The target is the antitoxin HicB.

Target sequence: MAADALITAMEFYFEDHRTVPLPSNAEKEEVLIELLDSIFAKVLLLNEMISQNISNAEFARRIDVKPQEVQRITNLGHNTKIDTISRALSALGKQLQLSVV

Starting minibinder sequence: SIWRFRPPTDNEALRGVEPWIIMLVALLFDLAEDGSYDAVLRLFERALRRIYRRRTGRSEDDEEEEERFVRERRAAFRDVYEVLKAQ

All structures and binding outcomes here are computed, not measured.

Round 1. The starting binder is the first template, the design to beat. Its Trp3 lies among target residues including Leu6, Met10, Val20 and Phe40. Its Phe5 pairs backbones with target Val31, its Glu33 forms a salt bridge with target Arg18, and its Leu48 makes no lasting contact. Is a variant with p.Trp3Phe, p.Phe5Val, p.Glu33Pro and p.Leu48Met worse at binding?

Prediction: Yes, worse, so the template stays. Binder Phe3 reaches fewer target residues, and both the Val31 pairing and the Arg18 bridge disappear. A looser first strand may be part of the cost.

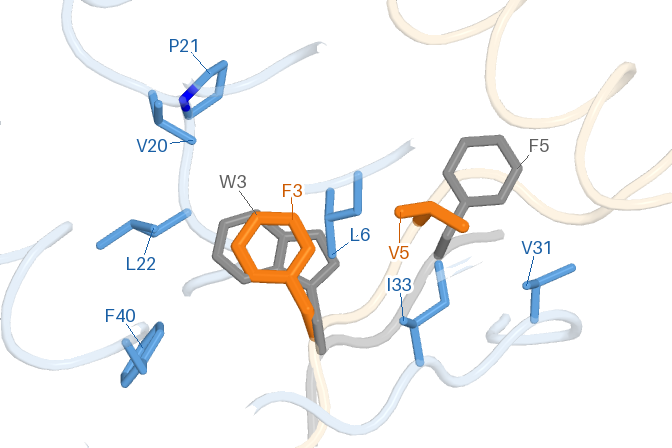
Binder p.Trp3Phe and p.Phe5Val near target Leu6, Val31 and Phe40, with old side chains gray, new ones orange and target residues blue. In every panel, a dashed line is a polar contact in that particular model; the text goes by what most predictions agree on, which may be fewer bonds.

Round 2. Binder Pro7 grazes target Glu29, while binder Arg55 touches target Met1 and forms a salt bridge with Asp4. Do p.Pro7Ala and p.Arg55Val lose or gain affinity?

Prediction: They gain affinity, and this variant becomes the template. Binder Ala7 makes a backbone hydrogen bond with target Glu29, and binder Val55 rests on target Met1 and Asp4 without the bridge. Replacing proline frees a backbone NH, which may extend the strand pairing, though neither mutation is tested alone.

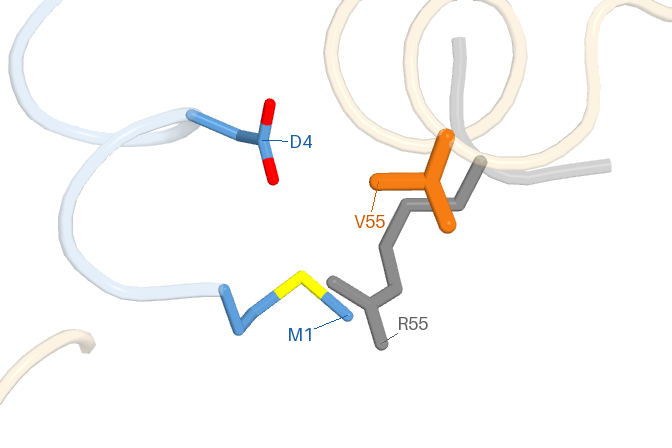
Binder p.Arg55Val beside target Met1 and Asp4.

Round 3. In the first helix, binder Met23 touches target Ala5, Leu6, Val31 and Ile33, and binder Leu31 touches target Phe12, Tyr13, Asp16 and Arg18. Are p.Met23Leu and p.Leu31Val harmful or helpful?

Prediction: Harmful, apparently. Binder Leu23 touches only target Ala2 and Ile33, and binder Val31 loses target Phe12 and Asp16. The shorter side chains probably cover this surface less well.

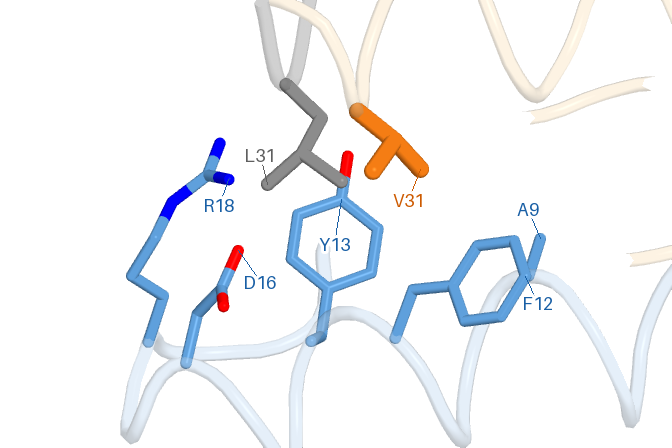
Binder p.Leu31Val near target Phe12, Tyr13 and Arg18.

Round 4. Binder Ser1 hydrogen-bonds to target Asp37, and binder Arg4 pairs with target Glu30. Binder Asp30 has a backbone hydrogen bond with target Arg18, while binder Arg50 meets target Thr8, Glu11, Phe12 and Glu15. Do p.Ser1Asp, p.Arg4His, p.Asp30Glu and p.Arg50Lys weaken or strengthen the grip?

Prediction: They weaken it greatly. Binder Asp1 puts a negative charge beside target Asp37, binder His4 trades a salt bridge for a hydrogen bond, and binder Lys50 loses target Phe12. Repulsion and lost packing plausibly add up.

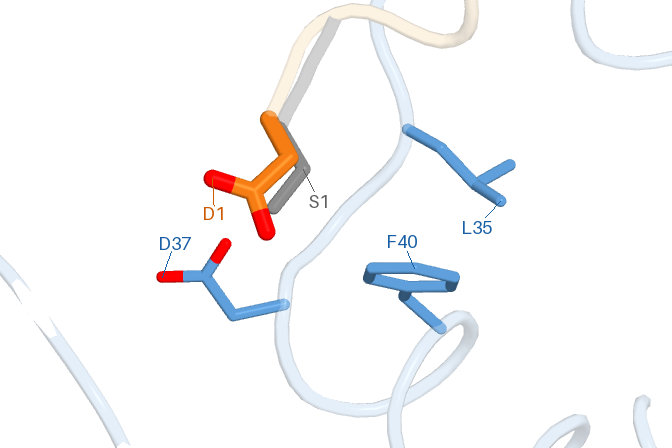
Binder p.Ser1Asp beside target Leu35, Asp37 and Phe40.

Round 5. Binder Trp3 nestles against target Leu6, Val20, Leu22, Pro23, Ile33, Leu35 and Phe40, whereas binder Arg6 only brushes target Glu29 and Glu30. Do p.Trp3Phe and p.Arg6Pro make binding worse than the template's?

Prediction: Yes, worse. Binder Phe3 keeps its backbone bond to target Ile33 but packs against only Leu6 and Val20, and binder Pro6 stays peripheral. In this setting, the smaller ring seems to underfill the hydrophobic patch.

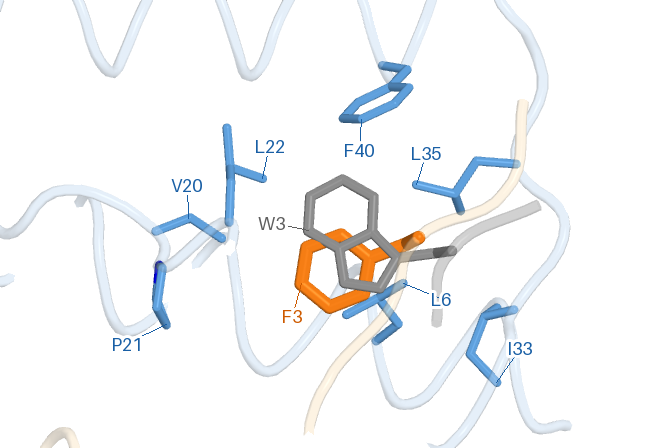
Binder p.Trp3Phe among target Leu6, Val20, Leu22 and Phe40.

Round 6. Binder Leu27 touches target Ala9 and Tyr13, and binder Ile51 touches target Asp4, Ala5 and Thr8. Binder Trp3 and Arg6 sit as before. Does combining p.Trp3Phe, p.Arg6Pro, p.Leu27Met and p.Ile51Val lose or gain affinity?

Prediction: It gains affinity, and all four mutations enter the template. Binder Met27 additionally reaches target Leu6, binder Val51 keeps the same partners, and binder Phe3 touches target Leu6, Val20, Leu22 and Phe40. Comparison with round 5 credits the two helix mutations jointly. Flexible methionine may complete the packing around target Leu6.

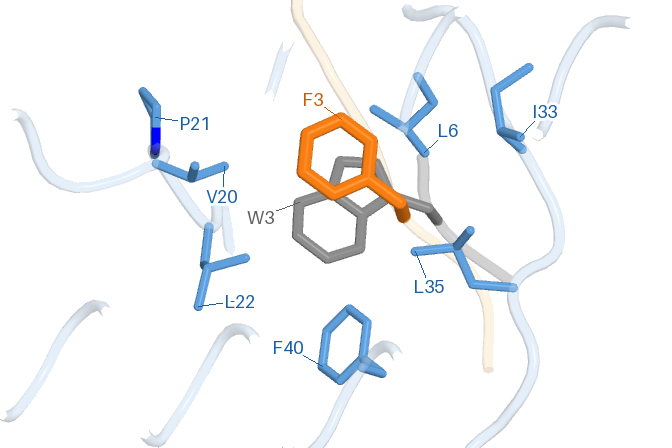
Binder p.Trp3Phe with target Leu6, Val20, Ile33 and Phe40.

Round 7. Binder Phe3 and Met27 now share target Leu6, binder Pro6 skims target Pro23, Glu29 and Glu30, and binder Val51 meets target Asp4, Ala5 and Thr8. Are p.Phe3Trp, p.Pro6Met, p.Met27Leu and p.Val51Ile harmful or helpful?

Prediction: Harmful, apparently. Binder Trp3 spreads more widely and binder Met6 finds target Ala26, but binder Leu27 loses target Leu6. This largely undoes round 6, and suggests that a bigger ring cannot replace a good helix fit.

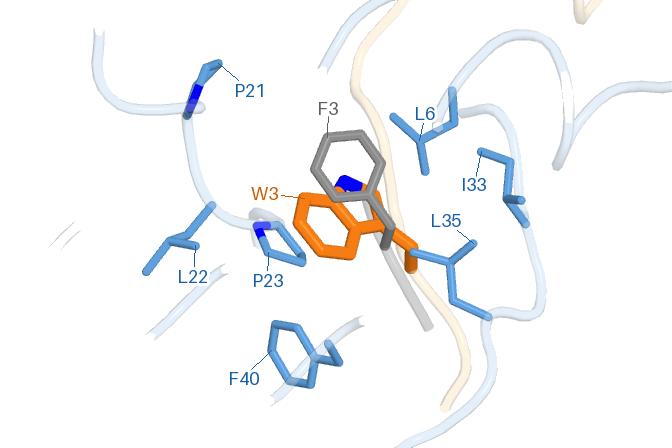
Binder p.Phe3Trp among target Leu6, Leu22, Pro23 and Phe40.

Round 8. Binder Arg4 and Asp30 form salt bridges with target Glu30 and Arg18, respectively. Binder Leu28 grazes target Phe12, and binder Leu31 lies against it. Do p.Arg4Ile, p.Leu28Val, p.Asp30Leu and p.Leu31Ile weaken or strengthen the grip?

Prediction: They weaken it greatly, and no reliable bound arrangement emerges. New contacts cannot be read, but removing two charged partners and adding beta-branched residues to a helix are plausible causes.

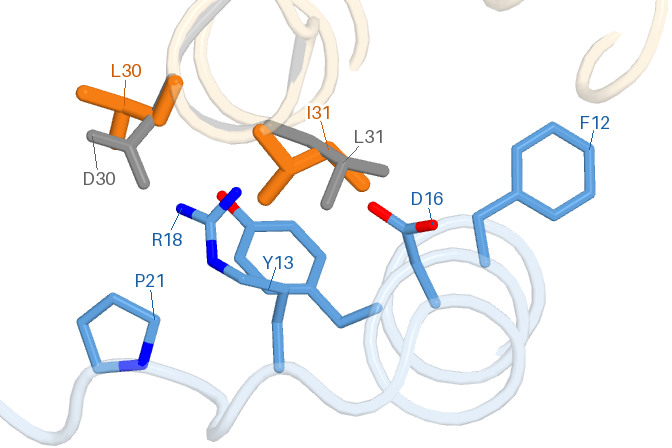
Binder p.Leu31Ile and p.Asp30Leu near target Phe12, Tyr13 and Arg18, with the variant laid onto the template's pose.

Round 9. Binder Leu28, Leu31 and Leu43 surround target Phe12, the first only loosely, and binder Pro6 skims target Glu29 and Glu30. Is a variant with p.Pro6Leu, p.Leu28Phe, p.Leu31Phe and p.Leu43Phe worse at binding?

Prediction: Yes, far worse. All three new rings touch target Phe12, while binder Arg4 loses its bridge to target Glu30. Crowding is possible, but the contacts do not explain so large a drop.

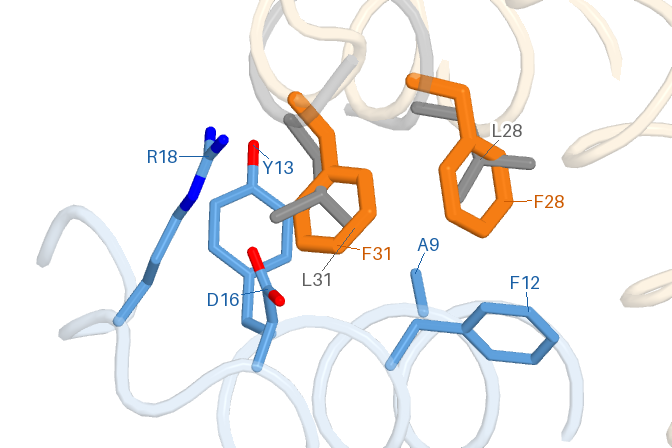
Binder p.Leu31Phe and p.Leu28Phe near target Ala9, Phe12 and Tyr13.

Round 10. Binder Met27 touches target Leu6, and binder Leu28 grazes target Phe12. Binder Asp30 pairs with target Arg18, and binder Phe69 covers target Met1. Do p.Met27Leu, p.Leu28Tyr, p.Asp30Asn and p.Phe69Met lose or gain affinity?

Prediction: They lose much affinity. Binder Tyr28 settles against target Ala9 and Phe12, but the other replacements give up the Leu6 contact, the Arg18 salt bridge and the Met1 contact. Binder Asn30 still makes hydrogen bonds, so its missing charge may contribute.

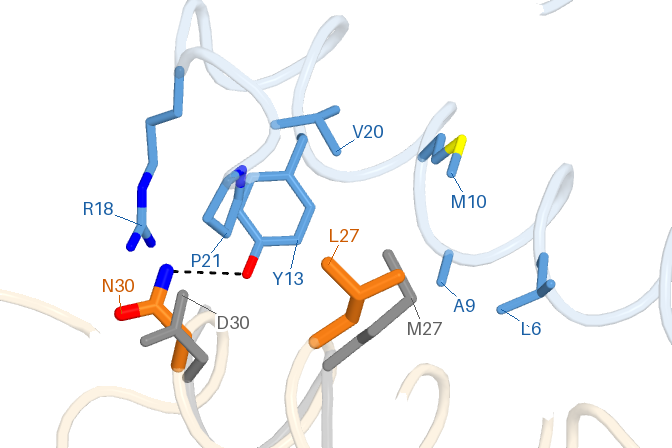
Binder p.Met27Leu and p.Asp30Asn near target Leu6, Tyr13 and Arg18.

Round 11. Binder Leu24 brushes target Ala5 and Ala9. Binder Leu31, Ala47 and Arg50 touch target Phe12, and the arginine also bridges to target Glu11 and Glu15. Are p.Leu24Ala, p.Leu31Glu, p.Ala47Ile and p.Arg50Leu harmful or helpful?

Prediction: Very harmful, apparently, and the binder cannot be placed with confidence. Likely liabilities are a charge in a hydrophobic site and the removal of a positive partner for two target glutamates.

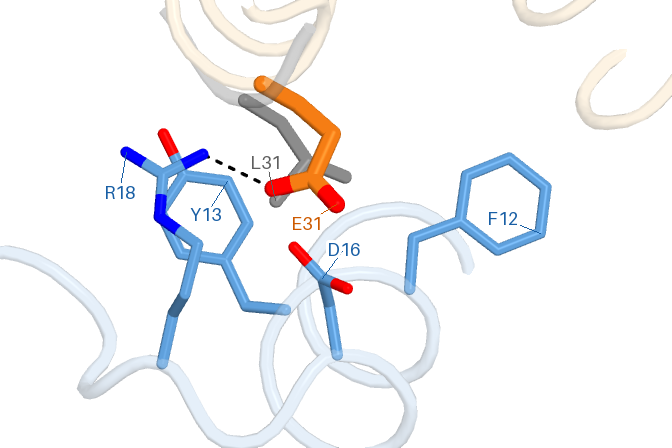
Binder p.Leu31Glu with target Phe12, Tyr13, Asp16 and Arg18.

Round 12. Binder Ile2 lies on target Leu32 and Glu34, and binder Thr9 skims target Glu29 to Val31. Binder Met23 touches target Ala5, Leu6 and Val31, and binder Leu31 meets target Phe12, Tyr13 and Arg18. Do p.Ile2Leu, p.Thr9Phe, p.Met23Ile and p.Leu31Tyr weaken or strengthen the grip?

Prediction: They weaken it. Binder Phe9 adds packing and binder Tyr31 hydrogen-bonds to target Asp16. However, binder Leu2 loses target Leu32, binder Ile23 shifts partners, and binder Asp30 loses its bond to target Tyr13. The additions may come at the expense of the existing fit.

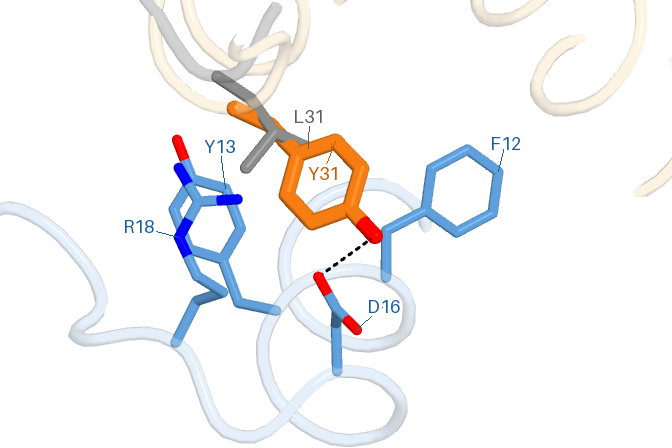
Binder p.Leu31Tyr beside target Phe12, Tyr13, Asp16 and Arg18.

Round 13. Binder Asp30 bonds to target Tyr13 and Arg18, and binder Ala47 sits against target Phe12. Is a variant with p.Asp30Thr and p.Ala47Gly worse at binding?

Prediction: Yes, worse. Binder Thr30 retains only the backbone bond with target Arg18, and binder Gly47 hardly reaches target Phe12. The lost salt bridge and glycine's tendency to loosen helices could both matter.

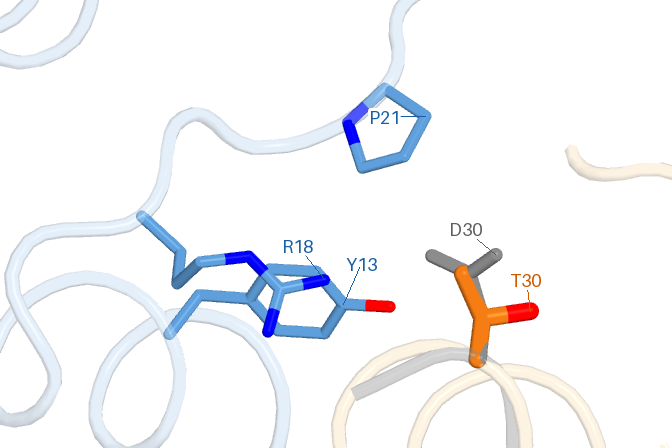
Binder p.Asp30Thr near target Tyr13, Arg18 and Pro21.

Round 14. Binder Asp10, in a loop, touches the similarly charged target Glu29, while binder Ala75 has no lasting target contact. Do p.Asp10Gly and p.Ala75Gly lose or gain affinity?

Prediction: Neither gain nor loss, so the template stays. Binder Gly10 keeps the backbone bond to target Glu29 and sheds both the packing and the like-charge contact. These effects may be small or may cancel.

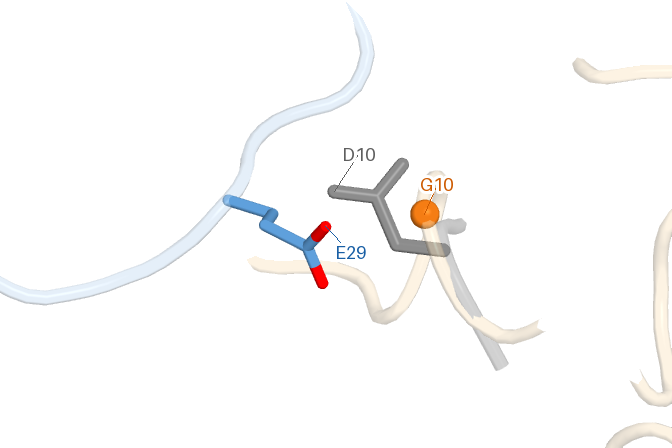
Binder p.Asp10Gly beside target Glu29.

Round 15. Binder Ser1, Phe5 and Ala7 pair backbones with target Leu35, Val31 and Glu29, respectively, and binder Arg4 bridges to target Glu30. Are p.Ser1Thr, p.Arg4His, p.Phe5Asp and p.Ala7Ile harmful or helpful?

Prediction: Very harmful, apparently. Those bonds all vanish, and binder Ile7 now touches target Val31, suggesting a displaced strand. Putting aspartate where a ring lay against target Pro21 is one possible trigger.

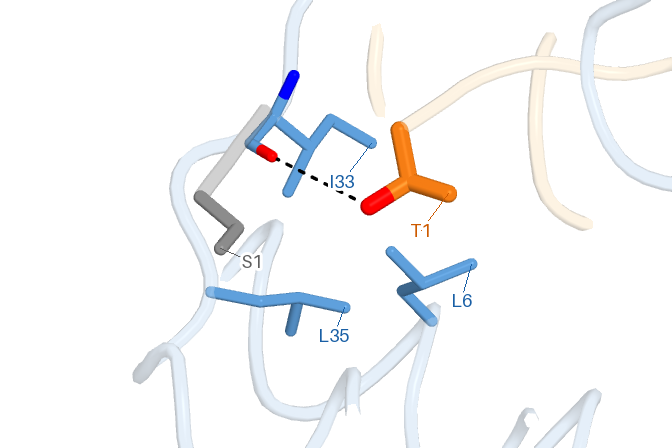
Binder p.Ser1Thr with target Leu6, Ile33 and Leu35, the old binder laid onto the new pose.

Round 16. Binder Ser1 bonds to target Leu35 and Asp37, and binder Leu31 rests on target Phe12, Tyr13 and Arg18. Do p.Ser1Thr and p.Leu31Tyr weaken or strengthen the grip?

Prediction: They weaken it greatly, although both positions keep their partners and binder Tyr31 adds target Asp16. Elsewhere, binder Phe3, Phe5 and Met27 lose packing against target Val20, Pro21 and Tyr13, respectively. Added bulk may shift the fit, but the size of the loss is unexplained.

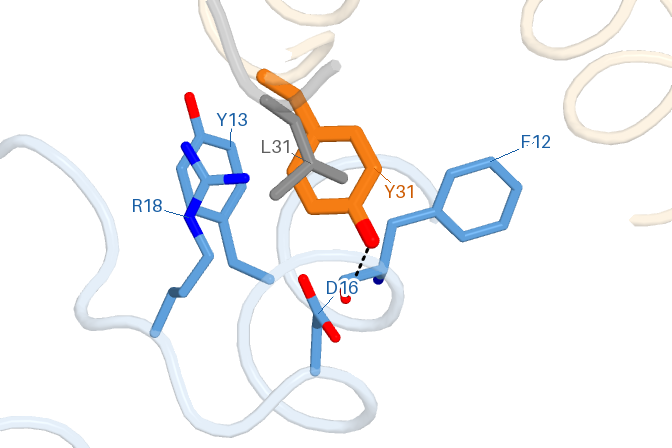
Binder p.Leu31Tyr among target Phe12, Tyr13, Asp16 and Arg18.

Round 17. The hydroxyl of binder Ser1 bonds to target Asp37, and binder Leu24 lightly touches target Ala5 and Ala9. Is a variant with p.Ser1Met and p.Leu24Phe worse at binding?

Prediction: Yes, worse. Binder Met1 keeps the backbone bonds but lacks the hydroxyl. Binder Phe24 presses on both target alanines while binder Met23 loses target Ala5, so the ring may simply displace its neighbor.

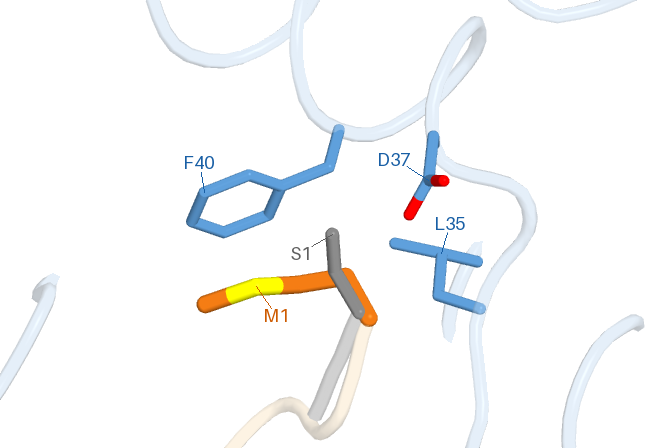
Binder p.Ser1Met beside target Leu35, Asp37 and Phe40.

The best design is the round 6 template, predicted to bind far better than the start. It carries p.Trp3Phe, p.Arg6Pro, p.Pro7Ala, p.Leu27Met, p.Ile51Val and p.Arg55Val.

Final sequence: SIFRFPAPTDNEALRGVEPWIIMLVAMLFDLAEDGSYDAVLRLFERALRRVYRRVTGRSEDDEEEEERFVRERRAAFRDVYEVLKAQ

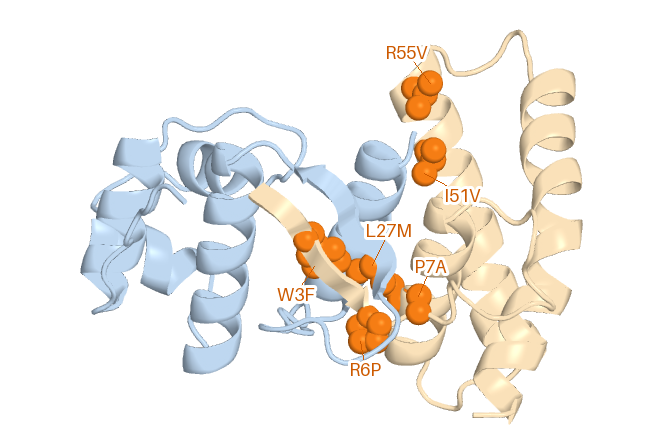
The final complex, with the target pale blue, the binder pale orange and side chains that differ from the start as orange spheres.

The predictions favor a binder whose first strand and following loop pair with target residues 29 to 35. On the binder, that means small, polar Ser1, hydrophobic Ile2, aromatic rings at 3 and 5, positive Arg4 and a free backbone NH at 7. Phenylalanine at 3 comes out ahead only alongside binder Met27 and Val51.

In the binder's helices, they favor flexible Met23 and Met27 against target Leu6, negative Asp30 beside target Arg18, and compact valines at binder positions 51 and 55. Target Phe12 is best surrounded by binder Leu31, Leu43, Ala47 and Arg50, with binder Arg50 and Arg54 also pairing with the nearby target glutamates.

The predictions disfavor acidic residues at binder positions 1 and 5, extra rings around target Phe12, and every tested replacement of binder Ser1, Asp30 or Leu31. Because the mutations come in groups, these preferences are inferences, and added contacts alone are a poor guide to predicted affinity.